# Substitutions in a nanobody against an ATP synthase subunit

The target is the ATP synthase F1 complex delta/epsilon subunit N-terminal domain-containing protein from Bacteroidota.

Target sequence: MEVHIISPEGDVFQGTADAVFLPGTLGGFEVLDGHAPLVSTLGKGQVLVRRAAGFSDARMREGLAPQGEGTELSLEVSSGVAQTSEGRLTVLID

Starting nanobody, numbered sequentially along the chain: QVQLVESGGGLVQAEGSLRLSCLVSGDTIEYHQMGWYRQAPGKQREFVARINVLDITKYADSVRGRFTISKDNSKKTLYLQMGSLQPEDTAVYYCRLVSFESYWGQGTQVTVSS

A model of the two together, with the target as the first chain:
């Protein structure tokens, strides 16, 4: 699925992911490709982006580096909103 | 190349209204935060309004209740409806599109006479 993570200062991450874990205000949850359409608020926590093939084709903000043998990207967030539509996950973070 | 072109500026009397437009070429606008900034002579460019990808808006305190930001994704156009204009609103108004980089238009002059 396509993933776009955006902050007030600009884009943070854009690329393909296998799964994204989100710190929902009602509890953490994971979005996979084909996930039903949703809009969810995010609380303080970490967004975890996973791709087994790595992130060589992704664009990300300077200073971000994948971990877990290049297959995981972690972001700390204080709040946000996540929306899925038509194979795209959009995440607005603060 | 992403390009932004503002229009709709001009001379207006105090308490008047204007609508600014910002036409974007070279990209869509629906997945980008966009905003309006302004710069009066001798001052720094200041924030006016923004709209994010979920259509959530924010305004500077000086324009809240008088200005309305909106967009039309199909026309690739950002708008600023300005009402109850005052002489202190006189400035060059700039459109901004935010991605991994910021893109700015050339600006459009708004002059409010007393």
């Amino acid at each position: 699925m396509e993933v776009h993570i955006i902050s007030p200062e600009g884009d943070v991450f854009q690329g393909t992911a296998d799964a994204v874990f989100l710190p929902g205000t009602l509890g953490g949850f994971e979005v996979l490709d084909g996930h039903a359409p949703l809009v969810s608020t995010l609380g303080k926590g970490q967004v975890l982006v996973r791709r087994a093939a790595g992130f060589s084709d992704a664009r990300m903000r300077e200073g971000l580096a994948p971990q877990g043998e290049g297959t995981e990207l972690s972001l700390e967030v204080s709040s946000g909103v996540a929306q899925t539509s038509e194979g795209r996950l959009t995440v607005l973070i603060d | 190349q992403v390009q932004l072109v503002e229009s709709g500026g001009g001379l207006v009397q105090a308490e008047g209204s204007l609508r600014l437009s910002c036409l974007v070429s070279g990209d869509t606008i629906e997945y980008h935060q966009m905003g309006w900034y302004r710069q009066a002579p001798g001052k720094q460019r200041e924030f006016v309004a923004r709209i994010n990808v979920l259509d959530i808006t924010k305004y500077a305190d000086s324009v809240r209740g008088r200005f309305t930001i909106s967009k039309d994704n199909s026309k690739k156009t950002l708008y600023l409806q300005m009402g109850s204009l005052q002489p202190e609103d006189t400035a060059v108004y700039y459109c901004r599109l935010v991605s991994f980089e910021s893109y700015w238009g050339q600006g459009t002059q708004v002059t409010v006479s007393s």

All structures and outcomes here come from computational predictions of the interface, not from measurements.

## Y31H

Q: Does Y31H reduce predicted binding to the target?

A: No, it increases it. Tyr31 in CDR1 rests against the target's Arg88, and the smaller histidine ring does the same, so the contacts do not explain the gain. This variant becomes the parent sequence.

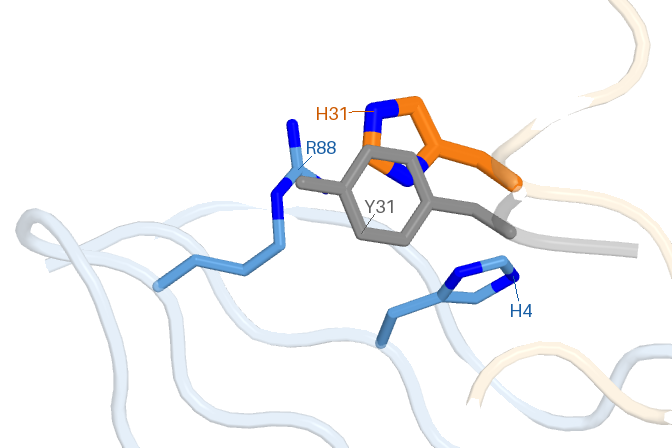
Y31H near target His4 and Arg88, with the old side chain gray, the new one orange and the target's residues blue. These views use one predicted model apiece and draw its polar contacts as dashes; the text goes by what most predictions agree on, which may be fewer bonds.

## R96I+F100P

Q: What verdict would you give R96I+F100P for binding the target?

A: Very unfavourable; predicted binding falls sharply, and the nanobody cannot be placed reliably. In the parent's CDR3, Arg96 only grazes target Glu9, but Phe100 lies against the target's strand from Asp11 to Gln14 and its loop from Arg59 to Arg61. Proline probably cannot cover that surface, though either substitution could be responsible.

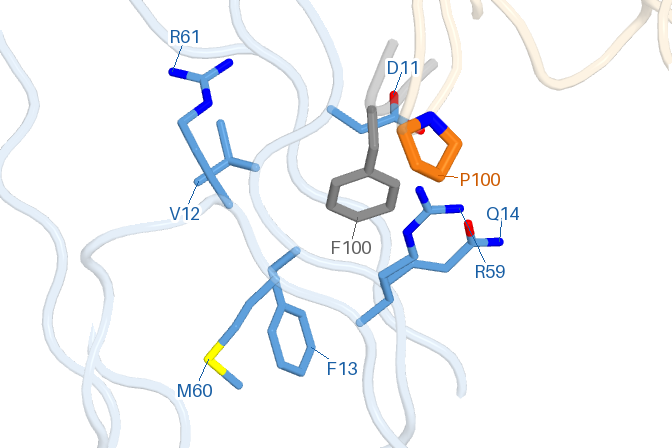
F100P, overlaid on the parent's pose, with target Asp11 to Gln14 and Arg59 to Arg61.

## V53Q+F100G+E101P

Q: Should V53Q+F100G+E101P be avoided?

A: Yes, predicted binding drops steeply, and no dependable complex emerges. Val53 in CDR2, which contacts target Ile6, turns polar. CDR3 loses the Phe100 ring and takes a rigid proline where Glu101 brushed target Arg59. The ring had the broadest contacts, making its loss the likeliest cause.

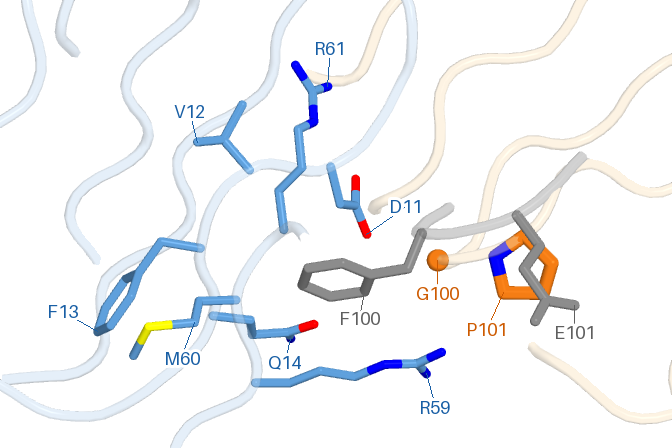
F100G and E101P, overlaid on the parent's pose, with target Asp11 to Gln14 and Arg59 to Arg61.

## L54T+S99K

Q: Is L54T+S99K an upgrade over the parent sequence for predicted binding?

A: No, it's a large downgrade, with the binding position left uncertain. Leu54 in CDR2 leans on target Gln83 and Leu92, and threonine offers less nonpolar surface. Ser99 in CDR3 forms a backbone-to-backbone hydrogen bond with target Asp11, which a long lysine might disturb indirectly.

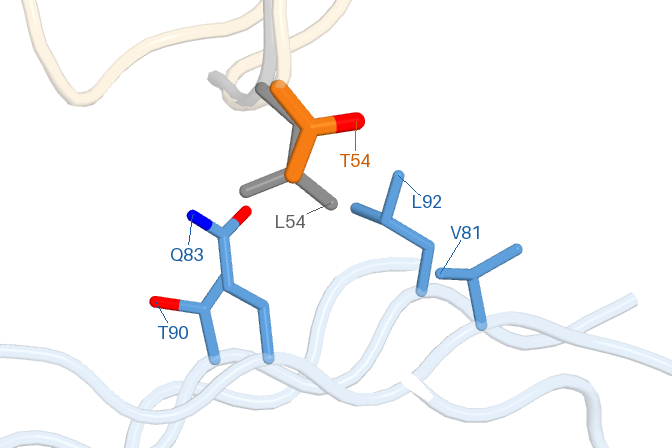
L54T beside target Val81, Gln83, Thr90 and Leu92.

## Q33V

Q: Q33V would impair recognition of the target. True?

A: True, recognition is predicted to suffer. Gln33 in CDR1 lightly touches target Pro8, while valine grazes target Ile6 instead. Such faint contacts explain little, and the parent keeps its glutamine.

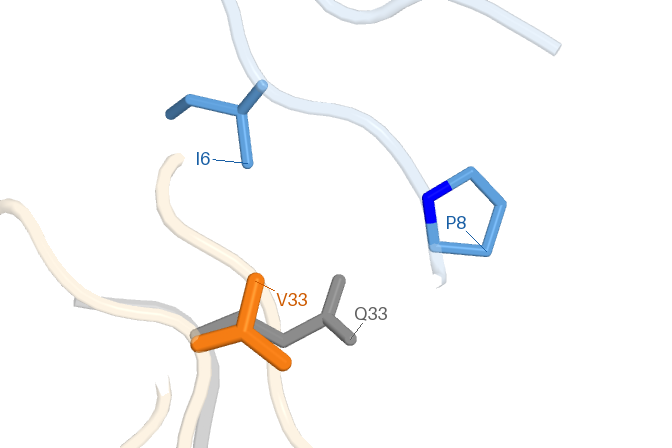
Q33V near target Ile6 and Pro8.

## F100D

Q: Does F100D reduce predicted binding to the target?

A: Yes, drastically, and no credible arrangement of the complex remains. This trial isolates the nanobody's position 100. Although target Arg59 and Arg61 are close, a small acid apparently cannot replace a broad ring lying against target Val12, Phe13 and Met60.

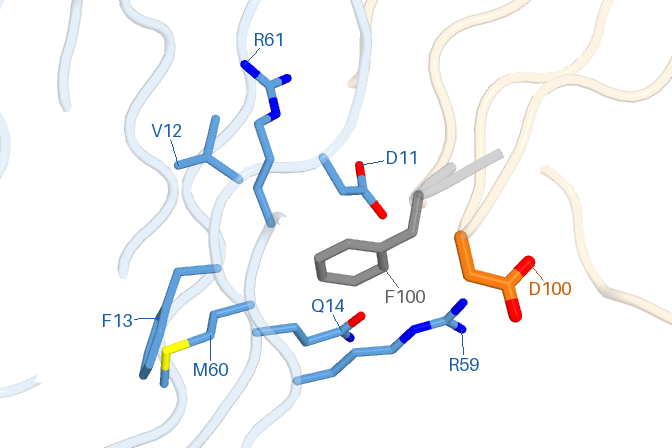
F100D, overlaid on the parent's pose, with target Asp11 to Gln14 and Arg59 to Arg61.

## L54R+S99D+F100Y

Q: What verdict would you give L54R+S99D+F100Y?

A: Very unfavourable; predicted binding plunges, and the docking becomes unreliable. Arginine brings charge to the contact with target Leu92, and aspartate puts an acid next to the target's acidic Asp11. Tyrosine keeps the ring but adds a hydroxyl, and its own effect cannot be separated from theirs.

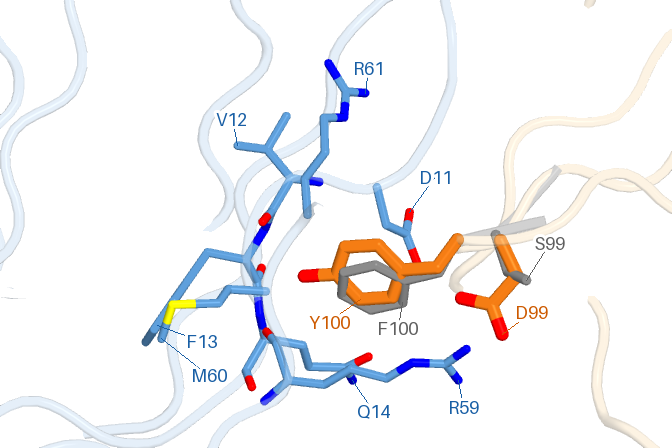
F100Y and S99D, overlaid on the parent's pose, with target Asp11 to Gln14 and Arg59 to Arg61.

## N52S+I56Y

Q: Should N52S+I56Y be avoided?

A: No, it boosts predicted binding. In CDR2, Ile56 had no consistent contact, whereas tyrosine reaches target Val81 and Leu92. Ser52 touches that leucine more lightly than asparagine did. The ring covering nonpolar surface plausibly helps, though neither substitution is tested alone. Both enter the parent sequence.

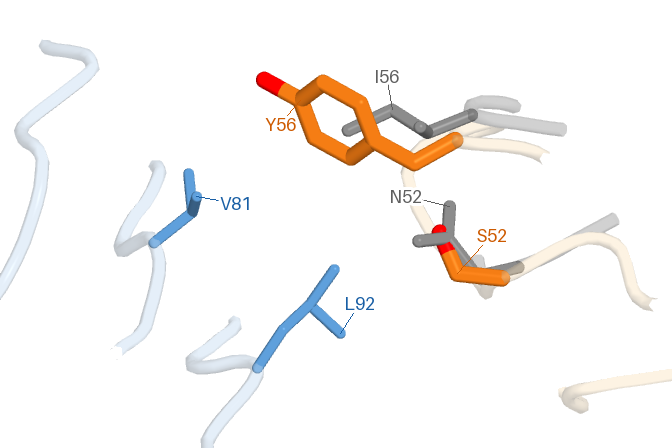
I56Y and N52S beside target Val81 and Leu92.

## S52P+L54I+E101D

Q: Is S52P+L54I+E101D an upgrade for predicted binding?

A: No, it's a large downgrade, despite new contacts. Ile54 adds target Val81 and Ala82, the nanobody's Asp55 meets target Leu92, and Asp101 forms a salt bridge with target Arg59. Pro52 grazes Leu92 as serine did, but Tyr56 loses Val81. Proline may strain CDR2, though the contacts hardly account for so steep a fall.

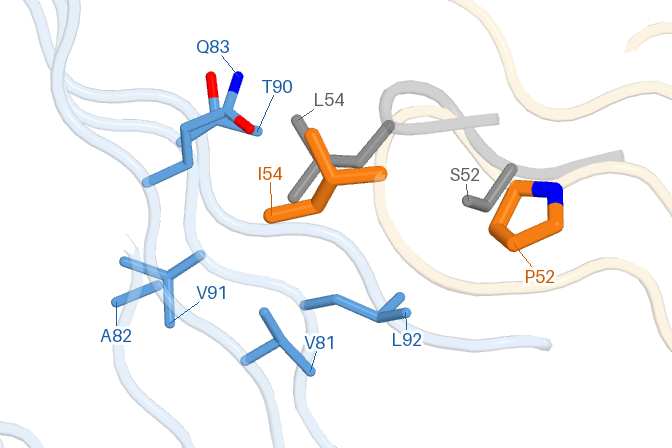
L54I and S52P with target Val81 to Gln83 and Thr90 to Leu92.

## Q33V+L54F

Q: Q33V+L54F would impair recognition of the target. True?

A: True, predicted recognition is badly impaired. In this parent, Gln33 hydrogen-bonds to the backbone of target Pro8. Valine cannot, and merely brushes target Ile6 and Leu92. Phe54 keeps leucine's contacts with target Gln83, Thr90 and Leu92 and adds Val81, while His31 leaves target Arg88. The lost hydrogen bond may contribute.

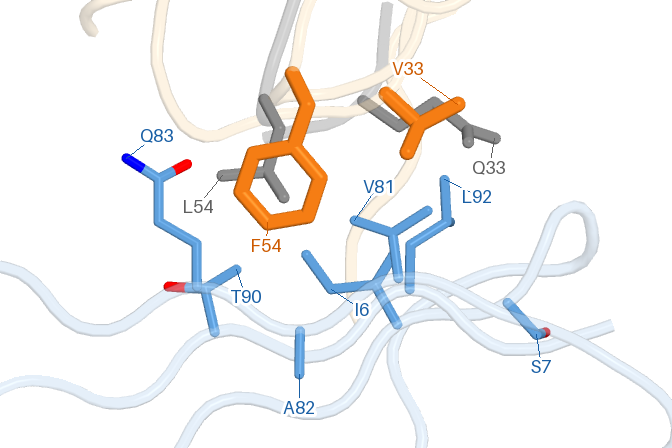
L54F and Q33V with target Ile6, Ser7, Val81 to Gln83, Thr90 and Leu92.

## Q33V+L54F+V98G

Q: Does Q33V+L54F+V98G reduce predicted binding?

A: No, it increases it. Only V98G in CDR3 differs from the previous trial, so it makes the difference in this background. Val98 pressed on target Gly10, whereas glycine just skims Glu9 to Asp11. Val33 now settles against target Pro8 and Gly10, and Arg96 hydrogen-bonds to the backbone of target Glu9. Phe54 again reaches Val81, and His31 again loses Arg88. Removing bulk may let the nanobody seat differently. All three substitutions are carried forward.

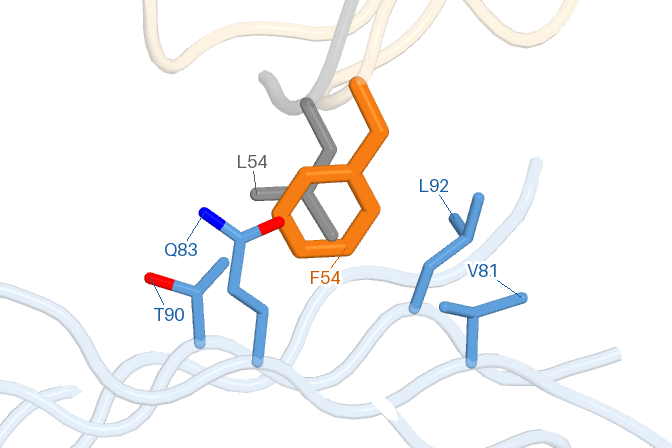
L54F against target Val81, Gln83, Thr90 and Leu92.

## F54V+F100E

Q: What verdict would you give F54V+F100E?

A: Very unfavourable; predicted binding collapses, with no trustworthy placement. Valine shrinks the side chain spanning target Val81, Gln83, Thr90 and Leu92. Glutamate replaces the ring beside target Phe13 and Met60, echoing F100D, so it may be enough to explain the loss.

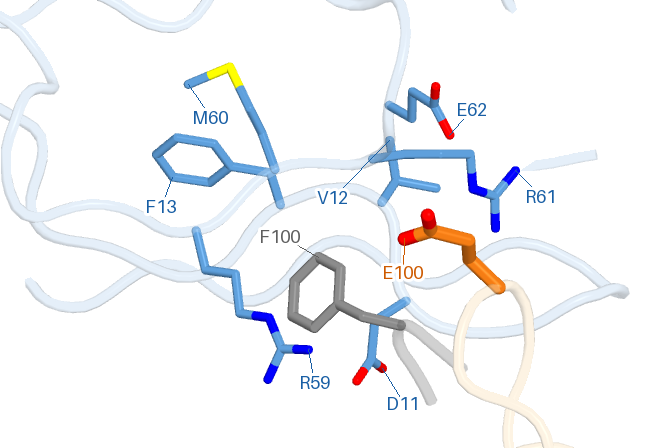
F100E, overlaid on the parent's pose, with target Asp11 to Phe13 and Arg59 to Glu62.

## S52L+G98T

Q: Should S52L+G98T be avoided?

A: No, it boosts predicted binding. Ser52 contacted target Leu92, and the longer, nonpolar leucine also reaches Pro8. Thr98 skims target Glu9 to Asp11 as glycine did. Elsewhere, His31 gains target His4 and Ile6 and a hydrogen bond to Thr90. These gains seem to outweigh the nanobody's Arg50 leaving Pro8, Val53 leaving Ile6 and Arg96 losing its bond to Glu9. The pair joins the parent sequence, with the credit undivided.

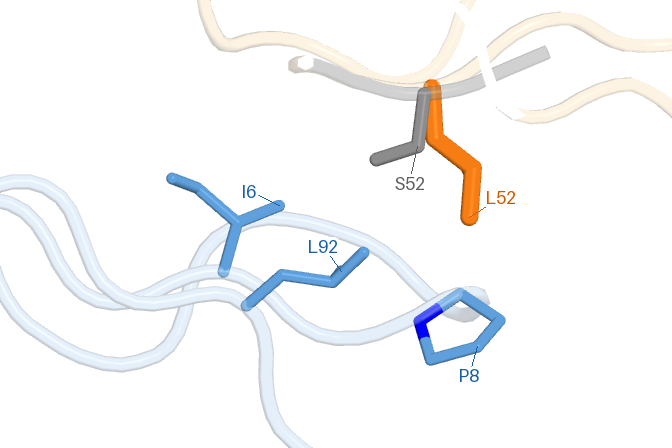
S52L among target Ile6, Pro8 and Leu92.

## M34L+L52S+Y56I

Q: Is M34L+L52S+Y56I an upgrade for predicted binding?

A: No, it's a large downgrade. Ser52 gives up target Pro8 and Ile56 gives up target Val81, although both keep Leu92. His31 loses target Ile6 and Thr90, while Val53 regains Ile6. Thinner nonpolar coverage is a plausible cause. CDR1 position 34 has no stable target contact as either residue, so any effect there is probably indirect.

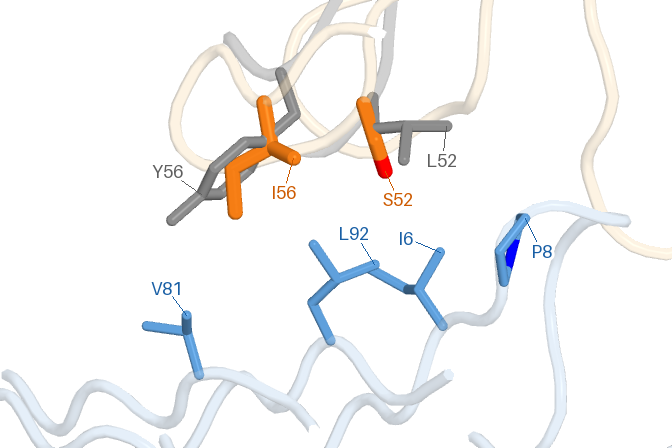
Y56I and L52S with target Ile6, Pro8, Val81 and Leu92.

## L52R+Y56W+T98I

Q: L52R+Y56W+T98I would impair recognition of the target. True?

A: True, predicted recognition is severely impaired, and the complex is poorly defined. Arginine puts a charge where leucine met target Pro8 and Leu92. Tryptophan enlarges the ring beside target Val81, and isoleucine adds bulk near target Gly10. Mismatched charge or crowding could be responsible.

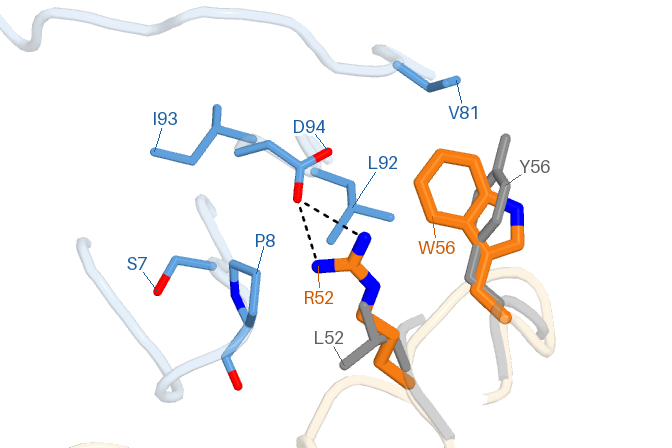
L52R and Y56W with target Ser7, Pro8, Val81 and Leu92 to Asp94.

## H32R+T98G

Q: Does H32R+T98G reduce predicted binding?

A: Yes, sharply, leaving no convincing binding position. His32 in CDR1 hydrogen-bonds to target Asp11, which Thr98 also brushes, so both substitutions alter the same spot. Arginine ought to suit an acid, and Gly98 served in an earlier parent, so the contacts offer no clear explanation.

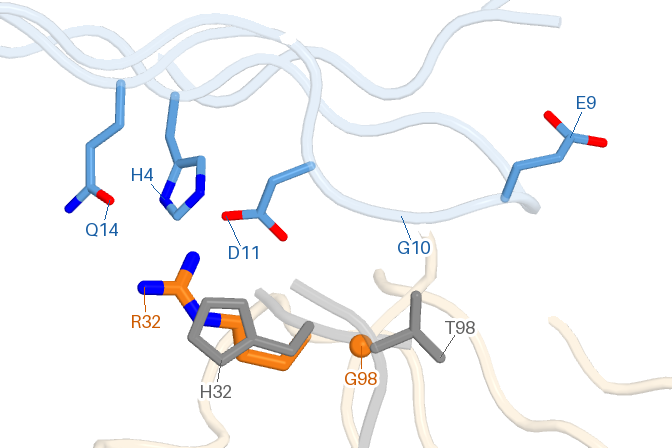
H32R and T98G, overlaid on the parent's pose, with target His4, Glu9 to Asp11 and Gln14.

## H32R+Y56I

Q: What verdict would you give H32R+Y56I?

A: Neutral; predicted binding is about flat. Arg32 turns the hydrogen bond with target Asp11 into a salt bridge. Ile56 loses target Val81 and only grazes Leu92, His31 loses its bond to target Thr90, and Val53 regains target Ile6. Gains and losses may cancel. Arginine is evidently tolerable in this setting, but the parent stays.

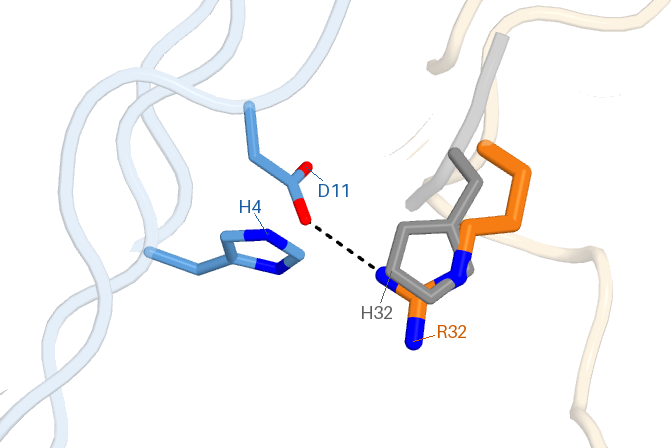
H32R near target His4 and Asp11.

## Y56R+F100L

Q: Should Y56R+F100L be avoided?

A: Yes, predicted binding drops heavily, and the nanobody finds no reliable position. Arginine brings charge to target Val81 and Leu92. Leucine stays nonpolar but lacks the flat face that Phe100 presents to the target's strand and loop. Either change could do the damage.

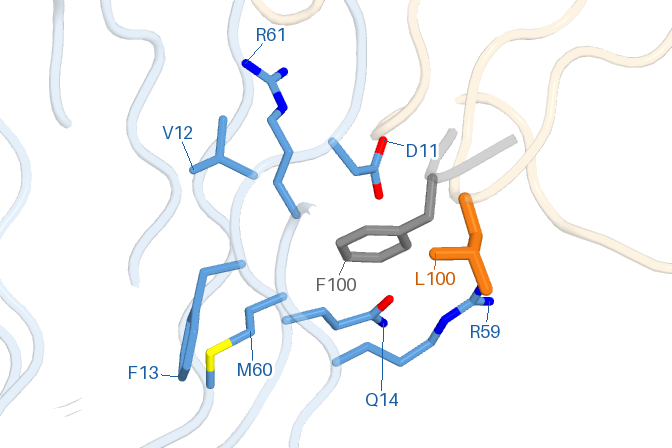
F100L, overlaid on the parent's pose, with target Asp11 to Gln14 and Arg59 to Arg61.

## V33S+M34L

Q: Is V33S+M34L an upgrade for predicted binding?

A: No, it's a downgrade. Serine trades valine's nonpolar contact with target Pro8 for a hydrogen bond to that residue's backbone, while Leu34 stays out of steady contact. The trade may be poor, or leucine may disturb the nanobody's core. Neither is kept.

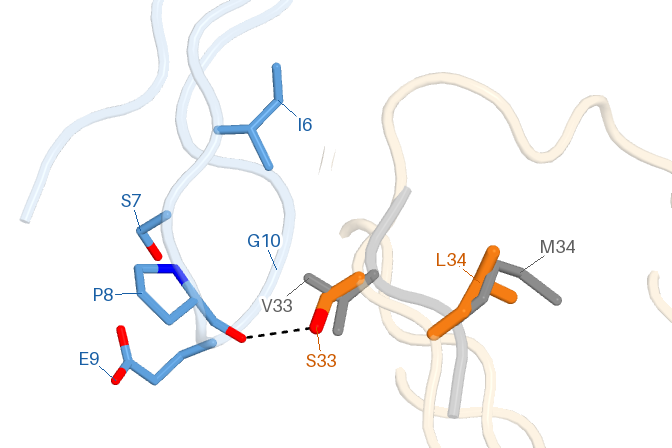
V33S and M34L with target Ile6 to Gly10.

## What this target wants from a binder

The best design comes from the S52L+G98T trial. Relative to the start it carries Y31H+Q33V+N52L+L54F+I56Y+V98T, and it is predicted to bind far better, with a confidently modelled interface.

Final sequence: QVQLVESGGGLVQAEGSLRLSCLVSGDTIEHHVMGWYRQAPGKQREFVARILVFDYTKYADSVRGRFTISKDNSKKTLYLQMGSLQPEDTAVYYCRLTSFESYWGQGTQVTVSS

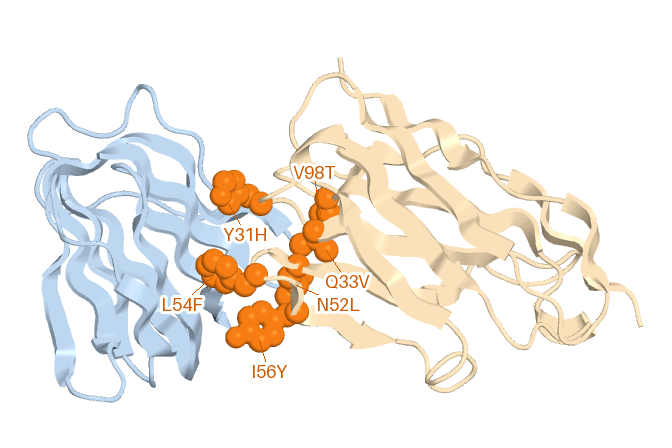
The whole final complex, with the target pale blue, the nanobody pale orange and the side chains that differ from the start as orange spheres.

In CDR3, the predictions favour keeping Phe100 against target Asp11 to Gln14 and Arg59 to Arg61, with Ser99 alongside pairing its backbone with Asp11. Every variant replacing either fares far worse, although only F100D is tested alone. The best position 98 appears to depend on its neighbours, with glycine and threonine each appearing in an improved design.

In CDR2, they favour nonpolar and aromatic side chains around target Leu92. Leu52 extends to target Pro8, Val53 rests on Leu92, Phe54 spans target Val81, Gln83 and Thr90, and Tyr56 also covers Val81.

In CDR1, they favour hydrogen-bonding side chains, with His31 bonding to target His4 and Thr90, and His32 to target Asp11. Val33 suits target Pro8, but it appears in an improved design only once Val98 is replaced.

The predictions argue against an acid at nanobody position 100 and, on evidence from combined substitutions, against prolines in the contact loops, arginine at 52, 54 or 56, and leucine at 34. An added salt bridge or hydrogen bond does not by itself promise better predicted binding.